Student: The target is a DUF5640 domain-containing protein, with this sequence: MKKLLLSIAMLFSIAMYSHDLSDKLRGAWSSEKTSYYVVILHDENKGYELVNFSFAENQTLKETVVEEGKNYIKTKVYNPTNDFETFVTYTFINGELHCEFEGKSNHVTIYKKYWLMTN

The starting binder is a nanobody: QVQLQESGGGLVQAGGSLRLSCAASGSITSGDIMGWYRQAPGKQREFVAISFLGKTSYAGSVKGRFTISRDNAKNTVYLQMNSLEPEDTAVYYCNVLNERGDYWGQGTQVTVSA

A model of the two together, with the target as the first chain:
């Protein structure tokens, strides 16, 4: 009973803060330093769908969420053109999305919500 | 508020084509994220296609067969579905995501028979 109650409480906590983060992340994100837009979609049942767009192409790379924390998601990116796989961490900080590729610890790209930039 | 109404679903033989339409009650722009999702019986809703700033992205299972397009003057988004397979049978939902919120239609049934 006590172990089951703790498990139920943990599931509620995970679902609660996942919902809060997903509400903040959903939408389009852009940066003045890159030509890419990160579009983040979230379905309550399916979870996240991330698509990285460029204006040079109608189709870019999809990203699969492999880890989610209180203020971040970590994705796996596979590029079929060169058969390369890497990981990206997106951290939500004060209304911004901080993007860092695995192995590039000093290269954080800061994204802002696209709609806020057009207002 | 955006209200969405899908149409164009129906019964079609494998190999056939259908065009779905989604009429939006309010103005939509290229900066709105517009998309199509589908849900087959007993399965979770899954991503099909999106359109954003004149660019598109598709689920792997539909790439090359389905085309999302939009007519902003008519506040309408379309899904052209070619080379349909029985596995495409589902309720198809239109979605608009913008600064104001995340809006869904009620869905249109597509049934593909062998």
């Amino acid at each position: 009973m006590k172990k089951l109650l703790l498990s139920i409480a943990m599931l509620f906590s995970i679902a609660m803060y996942s919902h809060d983060l997903s509400d903040k992340l959903r939408g389009a994100w852009s940066s003045e330093k890159t030509s890419y837009y990160v579009v983040i979609l979230h379905d309550e049942n399916k979870g996240y769908e991330l698509v990285n767009f460029s204006f040079a192409e109608n189709q870019t790379l999809k990203e699969t969420v492999v880890e989610e924390g209180k203020n971040y998601i970590k994705t796996k990116v596979y590029n079929p053109t060169n058969d390369f796989e890497t990981f990206v961490t997106y951290t939500f900080i004060n209304g911004e999305l901080h993007c860092e590729f695995e192995g590039k610890s000093n290269h954080v790209t800061i994204y802002k919500k696209y709609w806020l930039m057009t207002n | 508020q955006v209200q969405l109404q899908e149409s164009g679903g129906g019964l079609v033989q494998a190999g056939g084509s259908l065009r779905l339409s989604c009429a939006a009650s309010g103005s939509i722009t290229s900066g709105d994220i517009m998309g199509w999702y589908r849900q087959a019986p007993g399965k979770q809703r899954e991503f099909v296609a999106i359109s954003f700033l004149g660019k598109t992205s598709y689920a792997g299972s539909v790439k090359g067969r389905f085309t999302i397009s939009r007519d902003n003057a008519k506040n309408t988004v379309y899904l052209q579905m070619n080379s349909l397979e029985p596995e495409d049978t589902a309720v198809y939902y239109c979605n608009v995501l913008n600064e104001r919120g995340d809006y869904w239609g009620q869905g249109t049934q597509v049934t593909v028979s062998a």

How does it sit on the target?

Tutor: Every structure and effect here comes from computer prediction, with nothing measured in a lab. Numbering runs sequentially along each chain, not by an antibody scheme.

The binder's CDR2 loop lays Ile50, Phe52, Leu53, Lys55 and Ser57 across a hydrophobic surface that includes target Tyr37, Val39, Val51, Phe53, Phe55 and Tyr114. Ile33 in CDR1 and Glu99 in CDR3 touch target Trp115. Binder Asp102 and Arg45 form salt bridges with target Arg26 and Asp43, respectively.

Student: What does Phe52Tyr/Asp102His do?

Tutor: That mutant ranks far lower than the start, and has no reliable pose. The changes add a hydroxyl to a ring nestled among target Tyr37, Phe53 and Tyr114, and remove the charge paired with target Arg26. Either could be responsible.

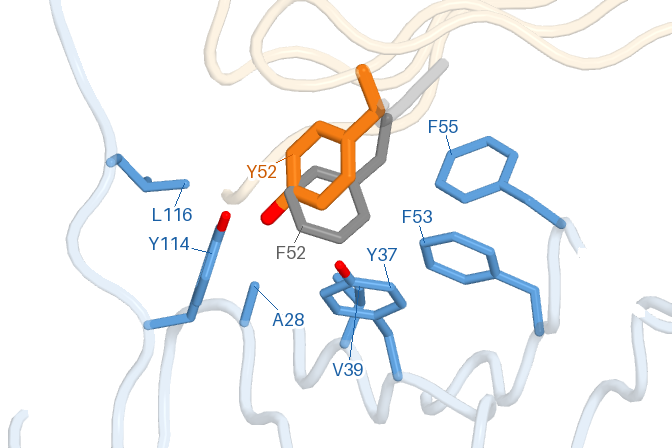
Phe52Tyr near target Tyr37, Phe53 and Tyr114, with the old side chain gray, the new one orange and target residues blue. Throughout, dashed lines are the polar contacts of just the one model drawn; the text follows the consensus of the predictions, so the two can differ.

Student: And Phe52Val/Leu53Tyr?

Tutor: It is predicted to bind more weakly, and its placement is uncertain. Valine may be too short to cover the surface that binder Phe52 does, while tyrosine may crowd the space Leu53 occupies beside target Phe55 and Tyr114.

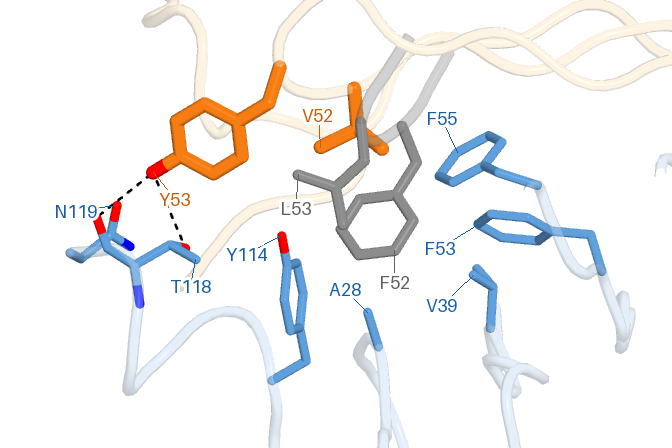
Phe52Val/Leu53Tyr beside target Phe53, Phe55 and Tyr114.

Student: What about Ile50Thr/Lys55Pro/Leu97Arg/Glu99Gln?

Tutor: This ranks far lower, with no dependable pose. Threonine offers less hydrophobic surface to target Leu41, Val51 and Phe53, proline constrains CDR2, and arginine puts a positive charge where leucine touches target Arg26. The effects of the four changes cannot be separated.

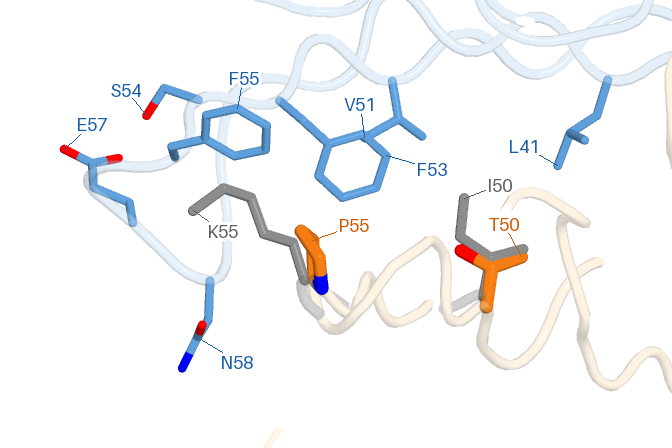
Ile50Thr/Lys55Pro overlaid on the earlier pose, near target Val51, Phe53 and Phe55.

Student: How does Thr56Ser/Ser57Pro fare?

Tutor: It ranks higher and becomes the current lead. Position 56 loses a faint contact with target Phe53, and position 57 moves from target Val51 and Phe53 to Phe53 and Phe55. The whole binder shifts: its Tyr37 meets target Leu41 and its Gln39 hydrogen-bonds to target Lys46, while its Ile33 draws away from target Gly27 and Ala28. The gain may come from this repositioning.

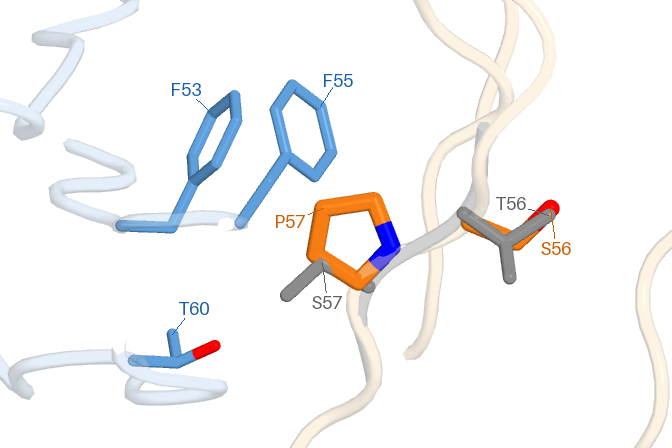
Thr56Ser/Ser57Pro with the two binders superimposed, near target Phe53, Phe55 and Thr60.

Student: From there, what does Ile33Trp/Pro57Val do?

Tutor: Predicted binding is much weaker, and no clear pose emerges. Binder Ile33 only grazes target Ala28 and Trp115, but that need not mean a tryptophan fits. Replacing the proline may also disturb the packing on target Phe53 and Phe55.

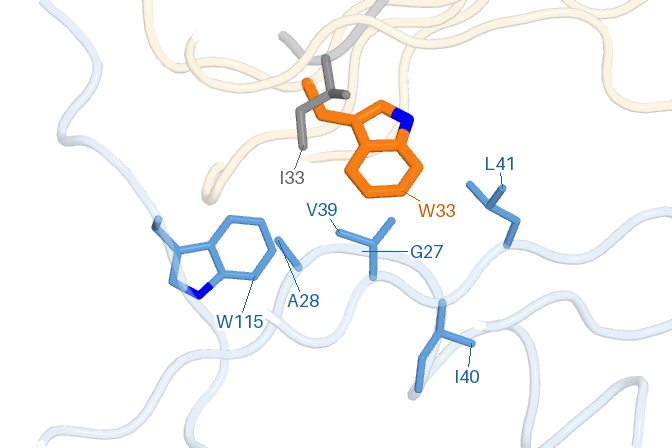
Ile33Trp near target Ala28, Val39 and Trp115.

Student: And Phe52Met/Leu53Met/Pro57Ser/Asp102Glu?

Tutor: This mutant is predicted to bind much more tightly, and all four changes pass into the current lead. Both methionines lie against target Tyr37 and Tyr114 and add contact with target Phe55, perhaps because flexible chains mould well around aromatic rings. The restored Ser57 hydrogen-bonds to target Thr60. Binder Glu102 keeps the contacts with target Leu41 and the His42 backbone, but loses the Arg26 salt bridge. No single change can take the credit.

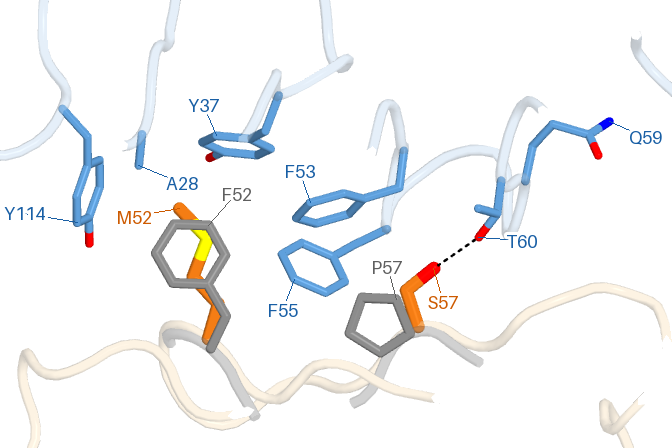
Phe52Met/Pro57Ser among target Tyr37, Phe53, Phe55, Thr60 and Tyr114.

Student: What happens with Ile33Met/Leu97Asn?

Tutor: It falls far lower in the ranking. Binder Leu97 rests against target Gly27, Leu41 and Trp115, which asparagine only brushes, and Met33 leaves target Trp115 for Ala28 and Val39. Lost hydrophobic packing is a plausible cause. Binder Arg45 also ends up near the like charge of target Lys46.

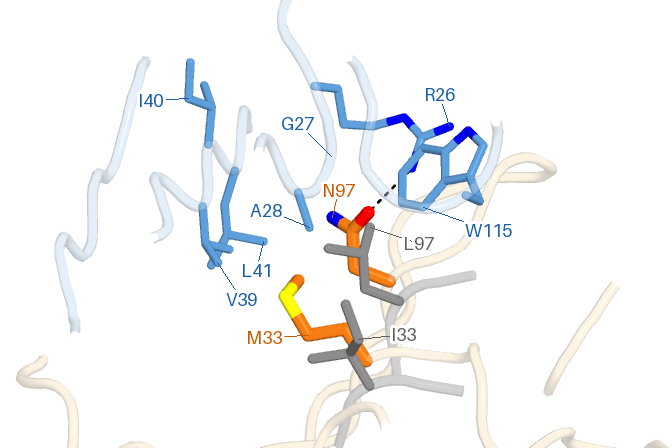
Ile33Met/Leu97Asn near target Gly27, Val39, Leu41 and Trp115.

Student: How about Met52Phe/Lys55Met/Ser56Ile/Glu99Trp?

Tutor: Much weaker binding is predicted, without a trustworthy pose. The changes alter three binder residues around target Phe55 and enlarge the one touching target Trp115. Crowding is possible, but there are no dependable new contacts to confirm it.

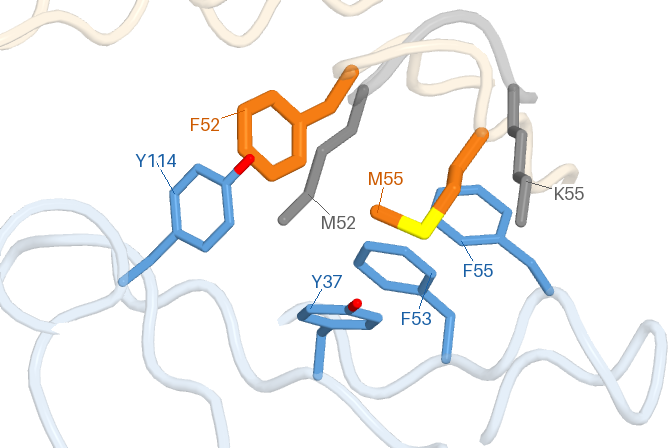
Met52Phe/Lys55Met overlaid on the earlier pose, near target Tyr37, Phe53, Phe55 and Tyr114.

Student: And Leu97Thr/Glu102Asp?

Tutor: It ranks about level, so the current lead stays. Thr97 keeps target Leu41 but gives up Gly27 and Trp115. Meanwhile, Asp102 regains the salt bridge to target Arg26, which also hydrogen-bonds to the binder backbone at 98 and 99. The polar gains may offset the lost packing.

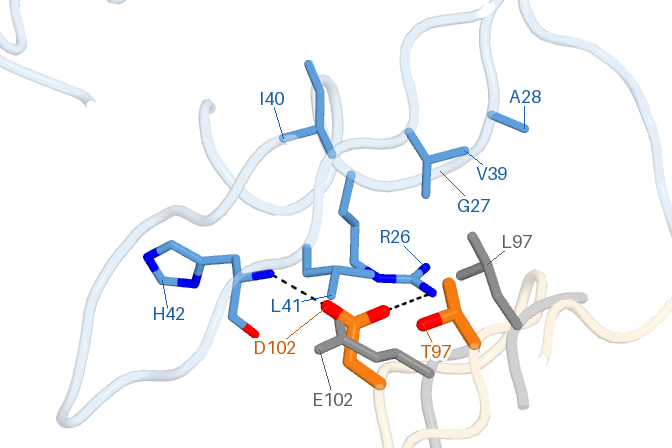
Leu97Thr/Glu102Asp near target Arg26, Leu41 and His42.

Student: What does Ser56Glu/Glu102Tyr give?

Tutor: A far lower rank, which the contacts explain poorly. Glu56 skims target Phe55 just as serine does, and Tyr102 keeps the hydrogen bond to the target His42 backbone while adding packing on Arg26 and His42. Binder Tyr37 does lose touch with target Glu49.

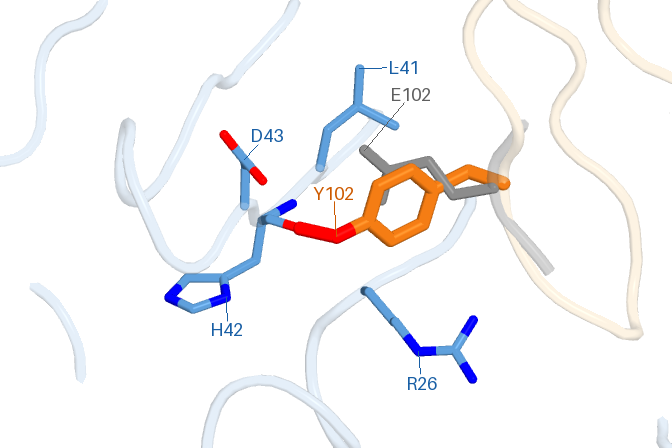
Glu102Tyr beside target Arg26, Leu41 and His42.

Student: What about Gly31Met/Asn98Lys?

Tutor: It is predicted to bind more tightly and takes over as the current lead. Binder Gly31 hardly reaches target Trp115, whereas methionine lies against target Tyr114, Trp115 and Thr118, and its backbone hydrogen-bonds to Trp115. Position 98 stays at the fringe of that tryptophan. The added coverage of the target helix is a plausible explanation, though neither change appears alone.

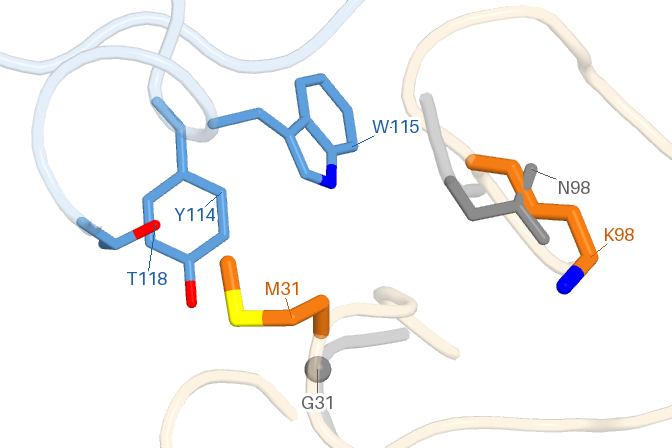
Gly31Met/Asn98Lys beside target Tyr114, Trp115 and Thr118.

Student: How does Lys55Ser/Ser56Tyr compare with that?

Tutor: It ranks lower. Position 55 still contacts target Phe55 and position 56 still only grazes it, so the contacts offer no clear reason.

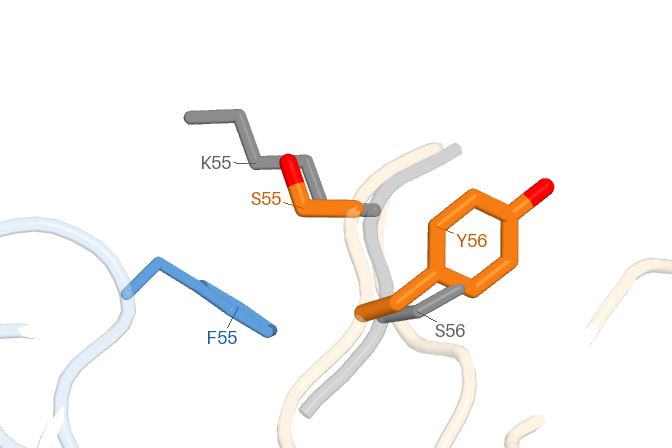
Lys55Ser/Ser56Tyr beside target Phe55.

Student: And Ile33Thr/Met53Leu?

Tutor: The pair is predicted to bind more weakly. Binder Ile33 now packs against target Tyr114 and Trp115, and threonine trades that for a hydrogen bond to Tyr114. Leu53 keeps methionine's partners, target Tyr37 and Tyr114. This suggests that the hydrogen bond does not repay the lost nonpolar contact, although leucine's shape could matter too.

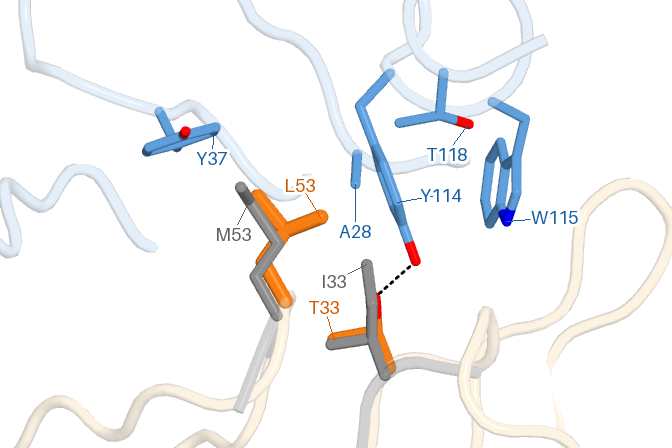
Ile33Thr/Met53Leu near target Tyr37, Tyr114 and Trp115.

Student: What happens with Met52Phe/Lys55Tyr?

Tutor: It ranks far lower and cannot be placed with confidence. Binder Met52 fits among four target rings, and Lys55 leans on one of them, Phe55. Two rigid aromatics may be hard to accommodate there. Still, the starting design docks with Phe52, so any penalty for that residue probably depends on its neighbours.

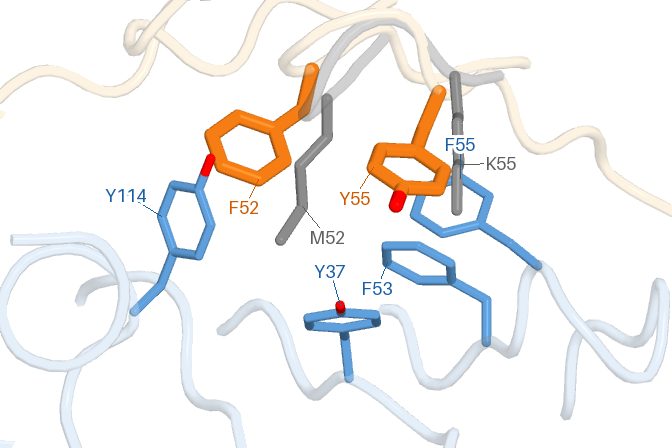
Met52Phe/Lys55Tyr overlaid on the earlier pose, near target Tyr37, Phe53, Phe55 and Tyr114.

Student: How about Ile50Phe/Lys55Arg?

Tutor: Binding is expected to be much weaker. Phe50 keeps target Phe53 and reaches Val39, and Arg55 stays on target Phe55, but binder Tyr37 loses target Val51. The larger residue at 50 may be nudging the framework out of place.

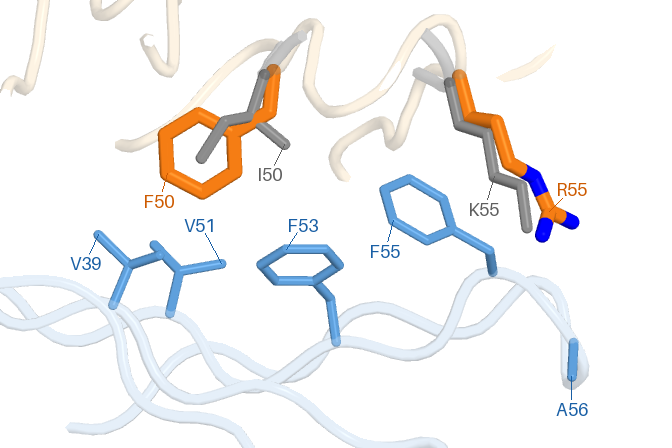
Ile50Phe/Lys55Arg near target Val39, Val51, Phe53 and Phe55.

Student: And Ile50Met/Glu99Leu?

Tutor: This one ranks lower. Met50 adds contacts with target Val39 and Val51, and Leu99 stays on target Trp115. However, binder Tyr37, Arg45 and Ser57 lose their packing on target Val51, Lys46 and Phe55, respectively. Again, extra reach at 50 may cost contacts elsewhere.

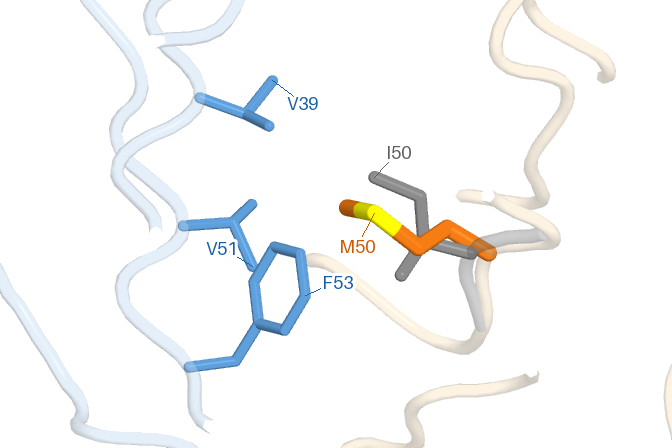
Ile50Met beside target Val39, Val51 and Phe53.

Student: What does Ser56Val/Leu97Lys do?

Tutor: It is predicted to bind far more weakly, with no settled pose. Binder Ser56 has little target contact, so suspicion falls on placing a charge where Leu97 meets the largely nonpolar target Gly27, Leu41 and Trp115. Valine could also alter the shape of CDR2.

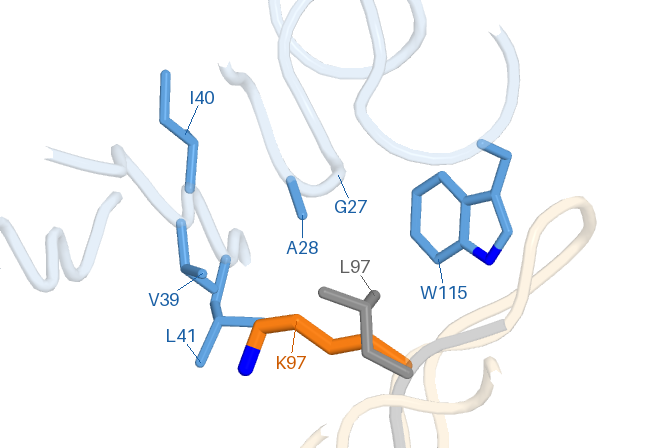
Leu97Lys overlaid on the earlier pose, near target Gly27, Leu41 and Trp115.

Student: And Met53Arg/Tyr58Trp?

Tutor: That mutant ranks lower. Arg53 keeps target Tyr114 but loses target Tyr37, so a charged group may suit this aromatic patch less well than methionine. Binder position 58 holds target Thr60 through a backbone hydrogen bond, which survives the change.

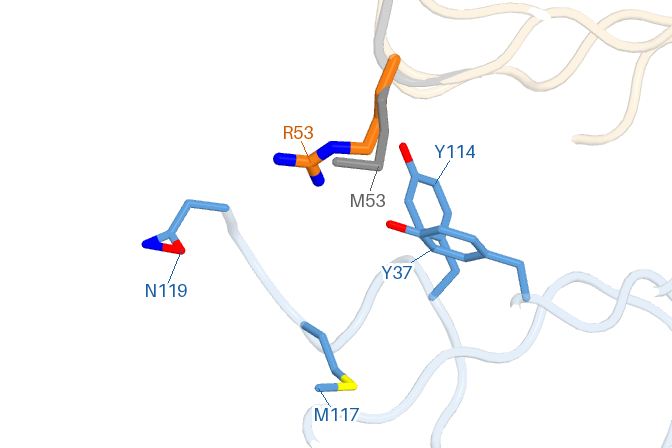
Met53Arg near target Tyr37 and Tyr114.

Student: Which design is best overall?

Tutor: The current lead, which carries Gly31Met/Phe52Met/Leu53Met/Thr56Ser/Asn98Lys/Asp102Glu, with position 57 back to serine. It ranks far higher than the start, and its interface is predicted with confidence. Its sequence is: QVQLQESGGGLVQAGGSLRLSCAASGSITSMDIMGWYRQAPGKQREFVAISMMGKSSYAGSVKGRFTISRDNAKNTVYLQMNSLEPEDTAVYYCNVLKERGEYWGQGTQVTVSA

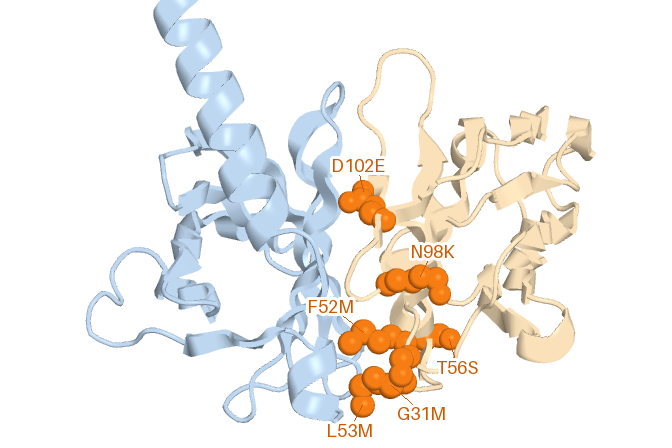
The whole final complex, with the target pale blue, the binder pale orange and side chains that differ from the start as orange spheres.

Student: So what does this target want from a binder?

Tutor: The predictions favor flexible or aliphatic side chains against its aromatic surface. Binder Met52 and Met53 together cover target Tyr37, Phe53, Phe55 and Tyr114. Binder Met31 and Ile33 cover the target helix at Tyr114 and Trp115, Ile50 sits on target Phe53, and Leu97 spans target Gly27, Leu41 and Trp115. Framework Tyr37, Phe47 and Trp104 extend the packing over target Leu41 and Val51.

Around that core, they favor polar partners: binder Ser57 and the Tyr58 backbone for target Thr60, Gln39 for target Lys46, Arg45 for target Glu49, and an acidic residue at 102 for the target His42 backbone.

They disfavor lysine, arginine or asparagine at binder position 97, although threonine is tolerated alongside Asp102. Replacing Ile33, Ile50 or Lys55, putting arginine at 53, or restoring Phe52 alongside bulkier neighbours also goes with a lower rank. Every mutant combines changes, so these preferences are inferences, and a new contact is best judged by what happens to the rest of the interface.